An aspartate in a loop of the target, the ThiamineS protein from Actinomycetes, marks the spot where the framework and CDR3 of a nanobody meet its surface. The rest of the site includes a tryptophan and leucines on strands, and a proline-rich loop carrying a phenylalanine. All structures and effects described here come from computation, with nothing measured at the bench.

Target sequence: MCNDSEVLSETGVIDVHYWASARAAAGLDAEEVPVTGSMSLADLMALLVERHPGTNLGDVLHACSVLRGDEPVKNRDPATVELRAGQSVEFLPPFAGG

Starting nanobody: EVQVVESGGGLVQPGGSLRLSCAASGFASGYYVRFIGWYRQAPGNQHERVAIIFWDGDTGYPDSVKGRFTISRDNAKNTGYLQMNSLKSEDTAVYYCATYISDADGDYDRYWGQGTQVTVSS

Modelled complex:
Amino acid sequence: MCNDSEVLSETGVIDVHYWASARAAAGLDAEEVPVTGSMSLADLMALLVERHPGTNLGDVLHACSVLRGDEPVKNRDPATVELRAGQSVEFLPPFAGG
Amino acid sequence: EVQVVESGGGLVQPGGSLRLSCAASGFASGYYVRFIGWYRQAPGNQHERVAIIFWDGDTGYPDSVKGRFTISRDNAKNTGYLQMNSLKSEDTAVYYCATYISDADGDYDRYWGQGTQVTVSS
Repeated sequence: MCNDSEVLSETGVIDVHYWASARAAAGLDAEEVPVTGSMSLADLMALLVERHPGTNLGDVLHACSVLRGDEPVKNRDPATVELRAGQSVEFLPPFAGG
Repeated sequence: EVQVVESGGGLVQPGGSLRLSCAASGFASGYYVRFIGWYRQAPGNQHERVAIIFWDGDTGYPDSVKGRFTISRDNAKNTGYLQMNSLKSEDTAVYYCATYISDADGDYDRYWGQGTQVTVSS
């Protein structure tokens, strides 16, 4: 039998949260990105830059540390980091000092 | 060694309140708690984040707890707090604190506490 039900069960959103200077660059605290199945972090970042033309968001996001849910992405290649419906992504600018 | 200790869990009636604490210690000078997250896990489920606070005091909450839970932090004590009000049976879970610690130039390392049980039962 076909696996048609797997396609239908994967539709949803990725919740994107911006912190500190990333929030200033994006102009909002959070947004949702529709996804069917999955997308890479690299594709998500490109999509977010496209949604915010005329901003420095691309530069800011490249400087950010990233959490996928509760997991630090660290220095993994964003093209290899998979995101699925129901997951969150946190963009965390460098620590500005204390 | 880095230690993260949660406290404040317990049994409470629906509509009640609890305050959880999360203290981080054992990391060297020049390391900072960048942010603190509270997560919960009920049996058979994946854990979910219920609150996060960044080093500058900004906070975030999912809709399921927004308006009922409040996260705060005391940077001098490397301690985070979760005030949970208007508790519902659906809030029953083991609550875990995660601290995300790094030096000025490094990536975050995540340190979990051992968890504290919160049970909301009539």

Numbering runs sequentially along each chain and follows no antibody scheme. At the start, target D70 is surrounded by binder Y39, H47, Y100, R110 and W112. Target W19 lies against binder I52, F54 and D58, and target F95 against binder Y32, R34 and W55. Every mutation is in the binder, and each design is compared with the baseline, the best design so far.

Y100->H, in CDR3, ranks worse than the starting baseline. The tyrosine rests against target L67 and P72 and hydrogen bonds to the backbone of target D70. The histidine design cannot be placed reliably, so its contacts are unknown. A smaller, more polar ring may cover the nonpolar pair poorly and fall short of the backbone.

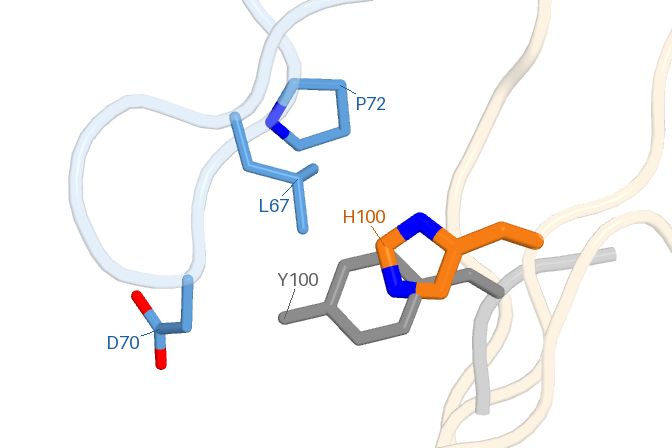
Y100->H beside target L67, D70 and P72, with the old side chain in gray, the new one in orange and target residues in blue. Dashes in these pictures mark polar contacts in a single prediction; some don't hold up in repeat predictions, and the text doesn't count them.

R110->H, also in CDR3, is predicted to bind worse. Arginine forms a salt bridge with target D70, hydrogen bonds to its backbone, and lies along both D70 and P72. No dependable binding geometry emerges with histidine, which is shorter and mostly uncharged at neutral pH, so it probably cannot keep the salt bridge.

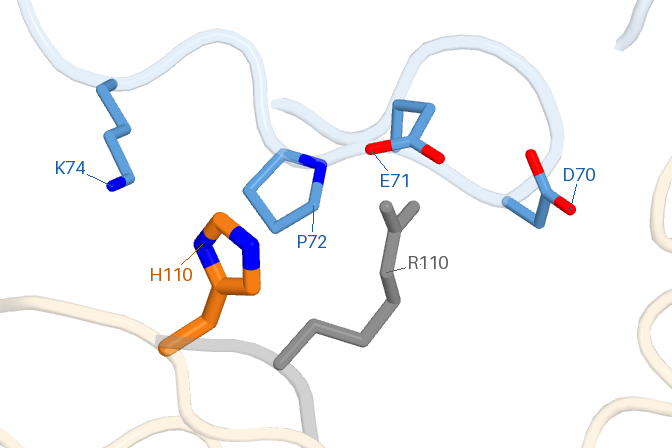
R110->H with target D70, E71, P72 and K74.

With F35->T in CDR1, predicted binding is weaker. Phenylalanine makes a hydrophobic contact with L92 on a target strand. The modelled complex with threonine is too uncertain to read, but a small, partly polar side chain would plausibly leave that leucine less well covered.

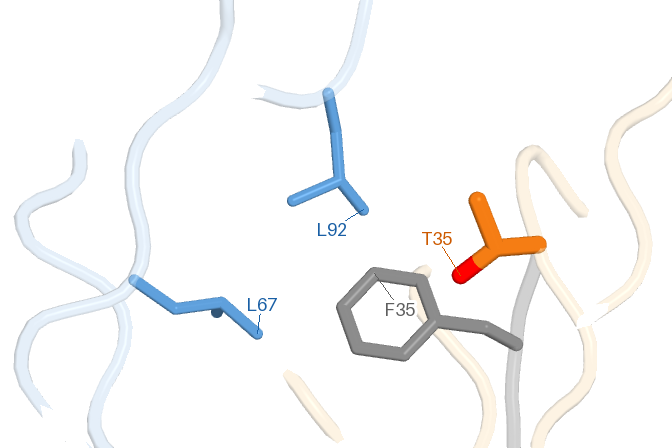
F35->T with target L67 and L92.

Y100->W is predicted to be deleterious. Tryptophan offers ample aromatic surface for target L67 and P72, yet the design has no trustworthy placement. Its ring system is bulkier than tyrosine's and its hydrogen bond donor points elsewhere, so it may be unable to combine that packing with the bond to the target D70 backbone.

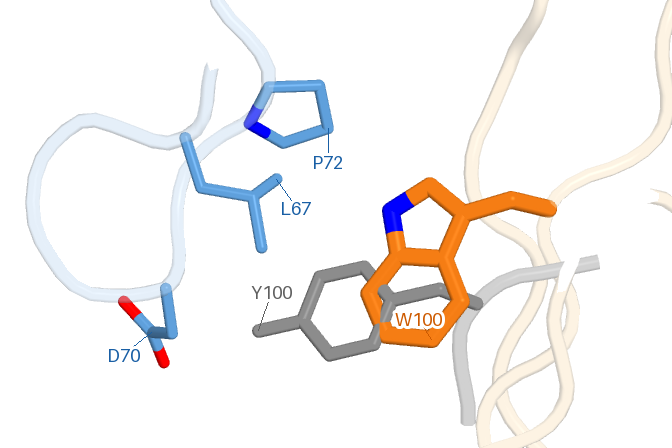
Y100->W with target L67, D70 and P72.

R110->K ranks about the same as the baseline. Lysine keeps the salt bridge to target D70 and the contact with P72. It gives up arginine's packing and backbone hydrogen bond at D70 but adds a salt bridge to target E71, while binder D58 gains a hydrogen bond to the backbone of target A20. Set beside histidine, this suggests that a long, positively charged side chain is what matters. The baseline retains arginine.

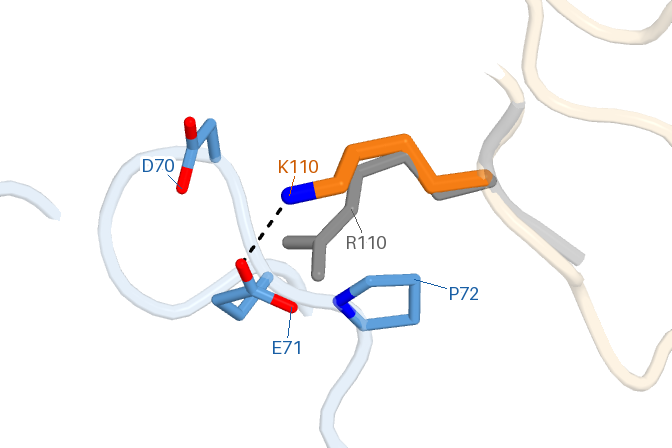
R110->K with target D70, E71 and P72.

D58->F, in CDR2, ranks worse. The aspartate sits against target W19 and pairs with R23 on a target helix. Phenylalanine could in principle stack on the tryptophan, but it cannot form the salt bridge. That loss is a likely cause, although the new complex is too poorly defined to confirm it.

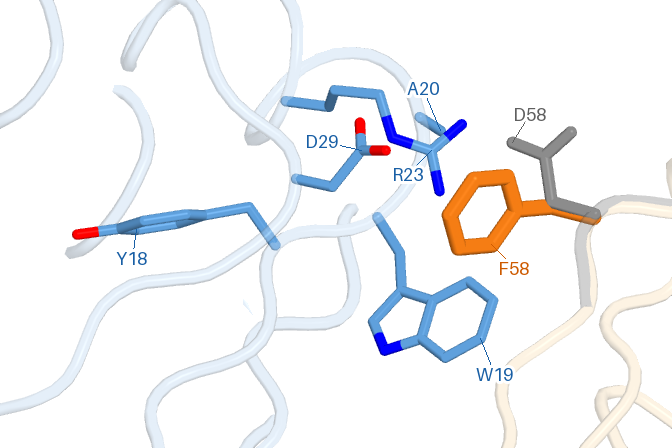
D58->F laid onto the earlier design's pose, with target Y18, W19, A20, R23 and D29.

Y100->F gives weaker predicted binding. Only the hydroxyl is removed, leaving the ring that meets target L67 and P72 in the baseline, and even so the binder's position becomes uncertain. The natural inference is that the hydrogen bond to the target D70 backbone matters in addition to the ring's packing.

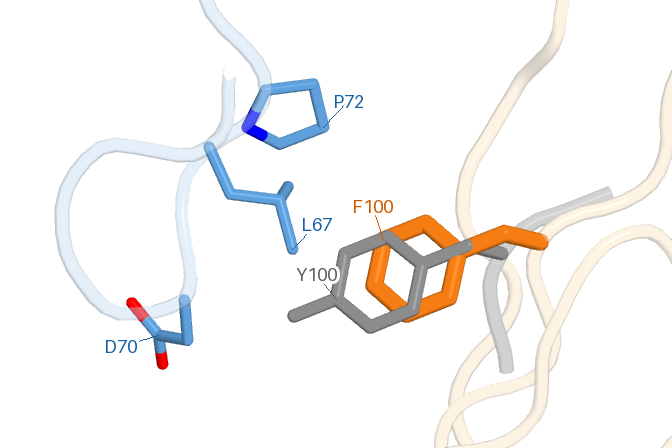
Y100->F with target L67, D70 and P72.

W55->R, in CDR2, is predicted to bind worse. Tryptophan lays a broad face against target F95 and A96, a nonpolar stretch of loop. The arginine design yields no contacts that can be trusted. A flexible, charged side chain is presumably a poor substitute when neither of those partners offers an opposite charge.

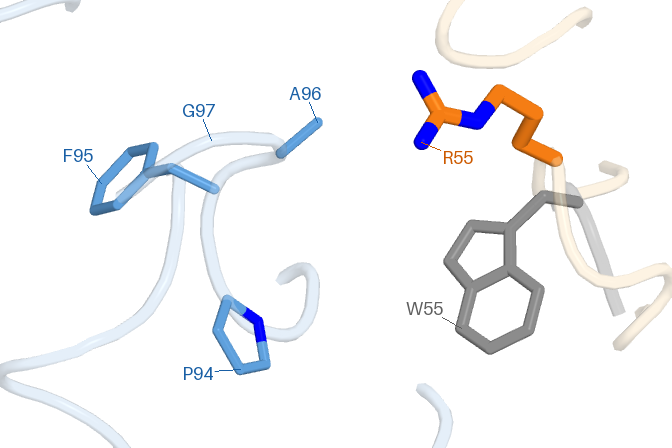
W55->R with target P94, F95, A96 and G97.

Y108->T, in CDR3, is predicted to be neutral. Tyrosine leans on target S65, whereas threonine only grazes target P72 and K74. Next door, binder D107 gains a salt bridge with target K74. Either the large ring contributes little or the new charge pair offsets its loss. The mutation is not carried forward.

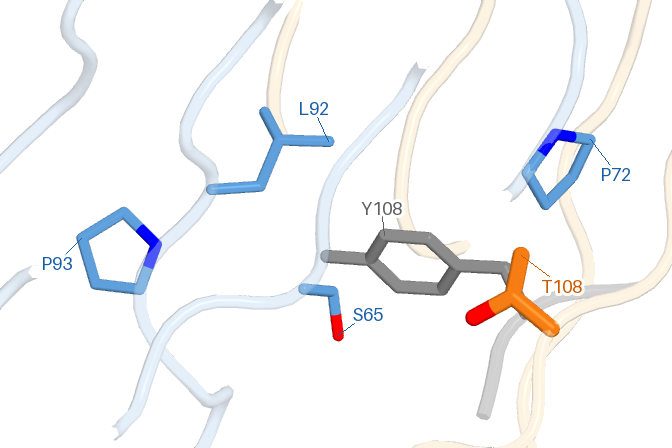
Y108->T with target S65, P72, L92 and P93.

D107->R ranks worse. In the baseline this CDR3 aspartate has only a glancing contact with target K74 and N75, and the arginine design has no reliable placement, so direct contacts explain little. Charge may be responsible, since the mutation puts a positive group in place of a negative one near the target lysine.

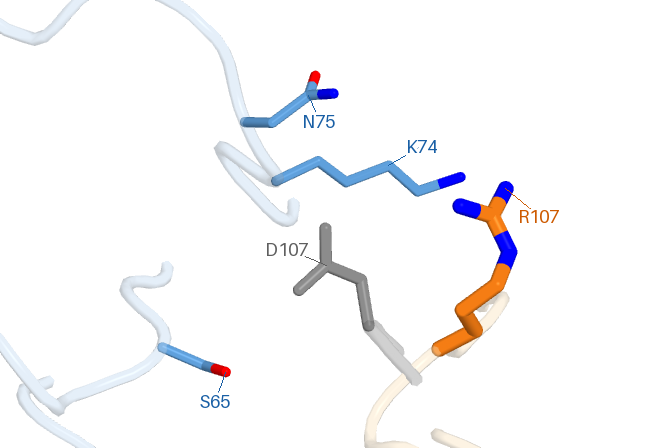
D107->R laid onto the earlier design's pose, with target S65, K74 and N75.

For R110->W, predicted binding is weaker. An indole might cover target P72, but it has no charge with which to replace arginine's salt bridge to target D70. The prediction leaves the new arrangement unresolved. The outcome fits the reading from histidine and lysine, that this acidic loop prefers a flexible, positive partner.

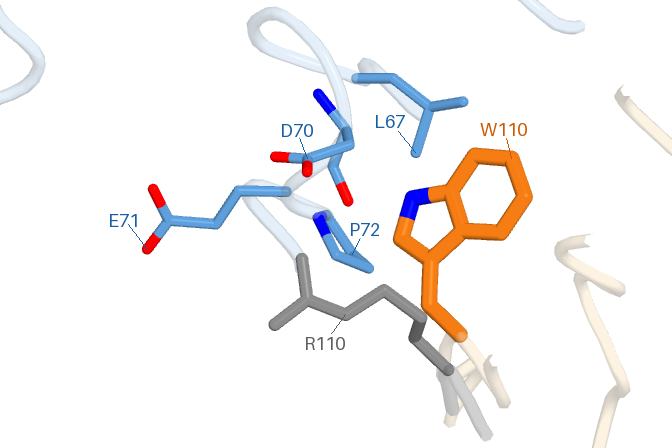
R110->W with target L67, D70, E71 and P72.

Y108->I ranks far better and becomes the baseline. Isoleucine keeps the contact with target S65 and also packs against P72. Elsewhere, binder R34 gains a hydrogen bond to the backbone of target L92, and binder D58 to that of target A20. A compact hydrophobic side chain seems to fit against the proline better than the long tyrosine or the smaller, more polar threonine. The more distant changes suggest that the binder also settles a little differently, so the gain may not be purely local.

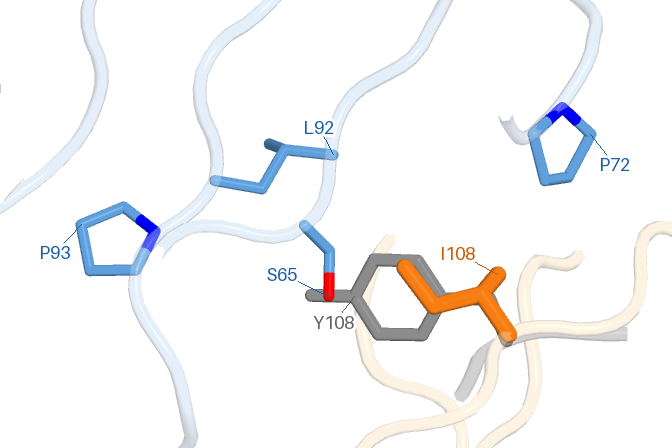
Y108->I with target S65, P72, L92 and P93.

Y100->T, made on the baseline that now carries I108, is predicted to bind far worse. Tyrosine still spans target L67 and P72 and bonds to the D70 backbone, while the threonine design cannot be positioned with confidence. Threonine has a hydroxyl but holds it close to the main chain, so it probably forfeits both the packing and the hydrogen bond.

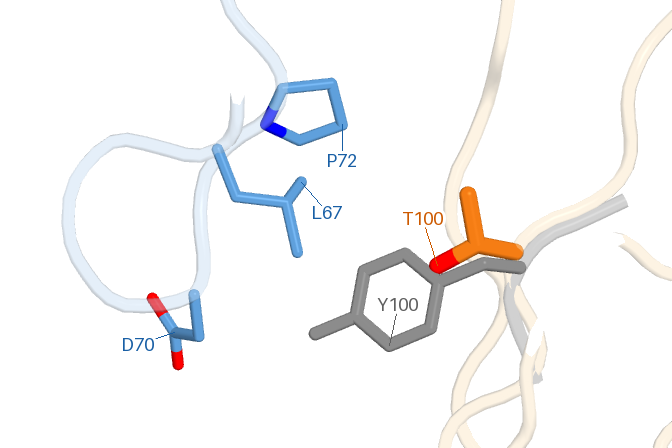
Y100->T with target L67, D70 and P72.

G60->S, in CDR2, leaves the ranking essentially unchanged. Glycine hardly reaches target W19, and serine adds enough side chain to rest against it. Meanwhile the hydrogen bond from binder D58 to the target A20 backbone disappears. The gain and loss may cancel, or both may be minor. Glycine stays in the baseline.

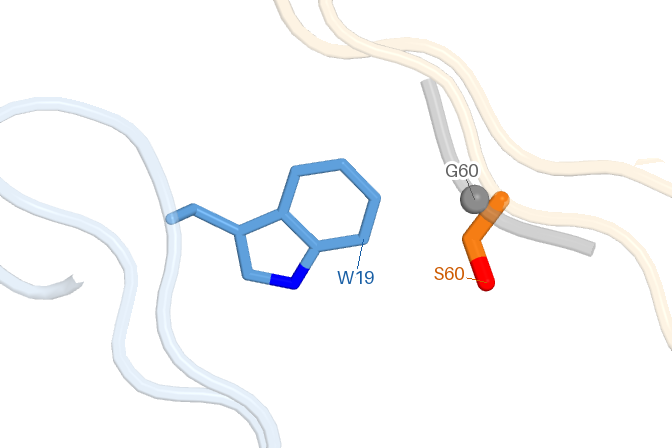
G60->S with target W19.

R110->Y is predicted to be strongly deleterious. In this baseline, arginine holds target D70 through a salt bridge and a backbone hydrogen bond, and touches P72. No credible arrangement is found for tyrosine. Like histidine and tryptophan, it offers a stiff, essentially neutral ring where the target appears to need a positive charge.

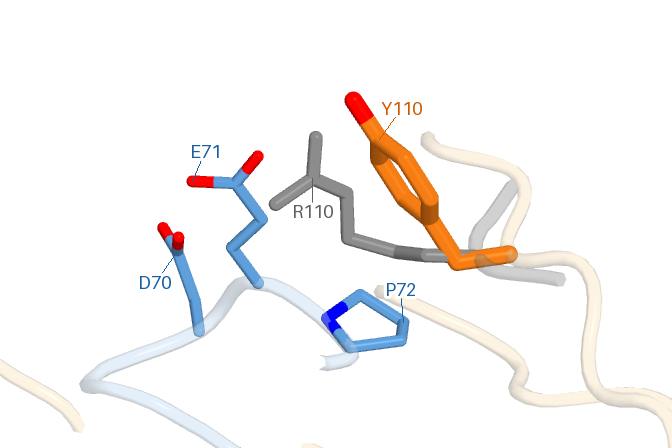
R110->Y laid onto the earlier design's pose, with target D70, E71 and P72.

W55->L ranks worse. Leucine still meets target F95, as tryptophan does, but binder Y32 loses its own contact with F95, and binder D58 loses its bond to the target A20 backbone. Hydrophobic character alone seems insufficient. Taken with the arginine result, this suggests that the broad indole helps hold the target loop against neighbouring binder residues.

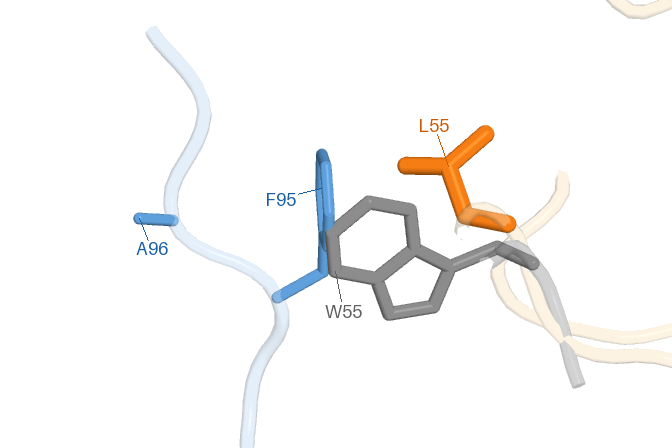
W55->L with target F95 and A96.

F35->E weakens predicted binding. Phenylalanine in the current baseline contacts both target L67 and L92, and glutamate keeps only L92. Target A20 also loses its packing with binder F54 and its backbone hydrogen bond with binder D58. As with threonine, a polar group seems ill suited to these leucines, and burying a carboxylate would add the cost of stripping away its water.

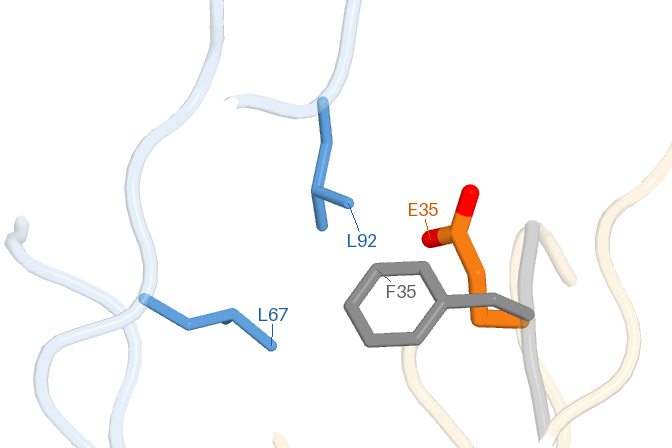
F35->E with target L67 and L92.

Y32->W, in CDR1, is predicted to bind worse. Both the old and the new ring lie against target F95, and no contact is gained or lost elsewhere. The contacts do not explain this result.

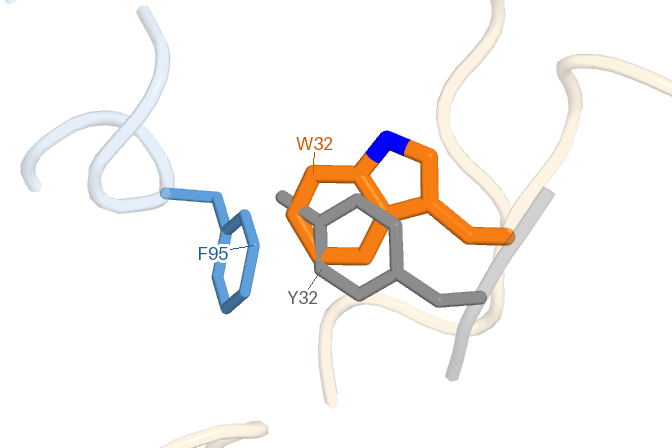
Y32->W with target F95.

R34->S, in CDR1, is predicted to be beneficial and joins I108 in the baseline. Arginine hydrogen bonds to target S65 and to the backbone of L92 and P93, whereas serine merely brushes L92. The gains appear at its neighbours: binder Y32 now meets target P94 and hydrogen bonds to the F95 backbone, and binder F35 reaches target E90. Against this, binder D58 loses its bond to target A20, and binder I108 its contact with target P72. Removing a long side chain may let the target loop settle closer to CDR1, which could be worth more than the arginine's hydrogen bonds.

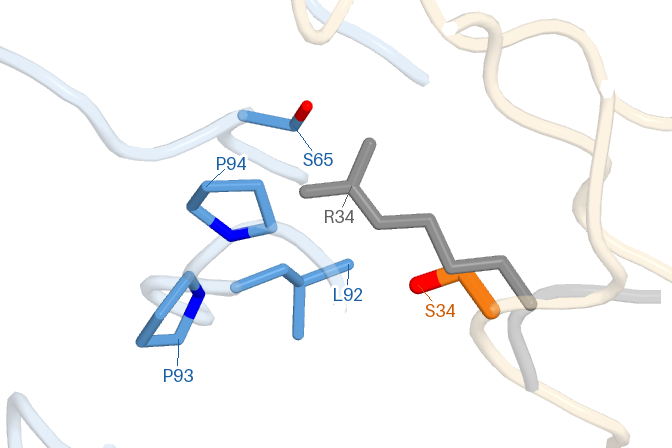
R34->S with target S65, L92, P93 and P94.

The best design overall is R34->S + Y108->I. It ranks far better than the start, and its interface is predicted with moderate confidence.

Final sequence: EVQVVESGGGLVQPGGSLRLSCAASGFASGYYVSFIGWYRQAPGNQHERVAIIFWDGDTGYPDSVKGRFTISRDNAKNTGYLQMNSLKSEDTAVYYCATYISDADGDIDRYWGQGTQVTVSS

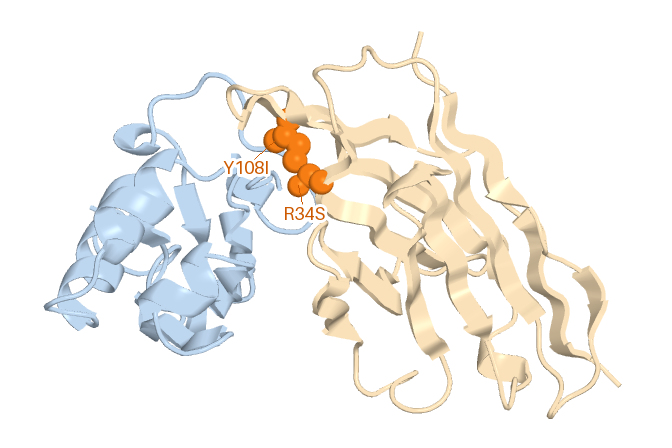
The whole final complex, with the target in pale blue, the binder in pale orange and the side chains from R34->S + Y108->I as orange spheres.

The predictions favor a binder that meets the target's D70 loop with both charge and shape. Binder position 110 needs a long, positive side chain, with arginine and lysine ranking alike. Position 100 does best with tyrosine, whose ring covers target L67 and P72 while it hydrogen bonds to the D70 backbone. Around these, the final model has binder Y39 and H47 on target D70, binder R49 paired with target E90, and binder D107 and D109 paired with target K74. Of that supporting group, only D107 is probed by mutation.

Across the strands and the F95 loop, the predictions favor aromatic cover: binder F35 over target L67 and L92, and binder Y32 and W55 against target P94 and F95. Target W19 is covered by binder residues that include I52, F54 and D58, and the aspartate's charge suits the adjacent target R23. Smaller side chains are preferred at binder 108, where compact, hydrophobic isoleucine ranks best, and at binder 34, where serine outranks arginine despite making little contact itself. Binder position 60 accepts glycine or serine.

The binder changes to avoid, as far as predicted binding goes, are rings at 110, any of the tested replacements for Y100, polar or acidic side chains at 35, arginine or leucine at 55, tryptophan at 32, phenylalanine in place of the acid at 58, and charge reversal at 107.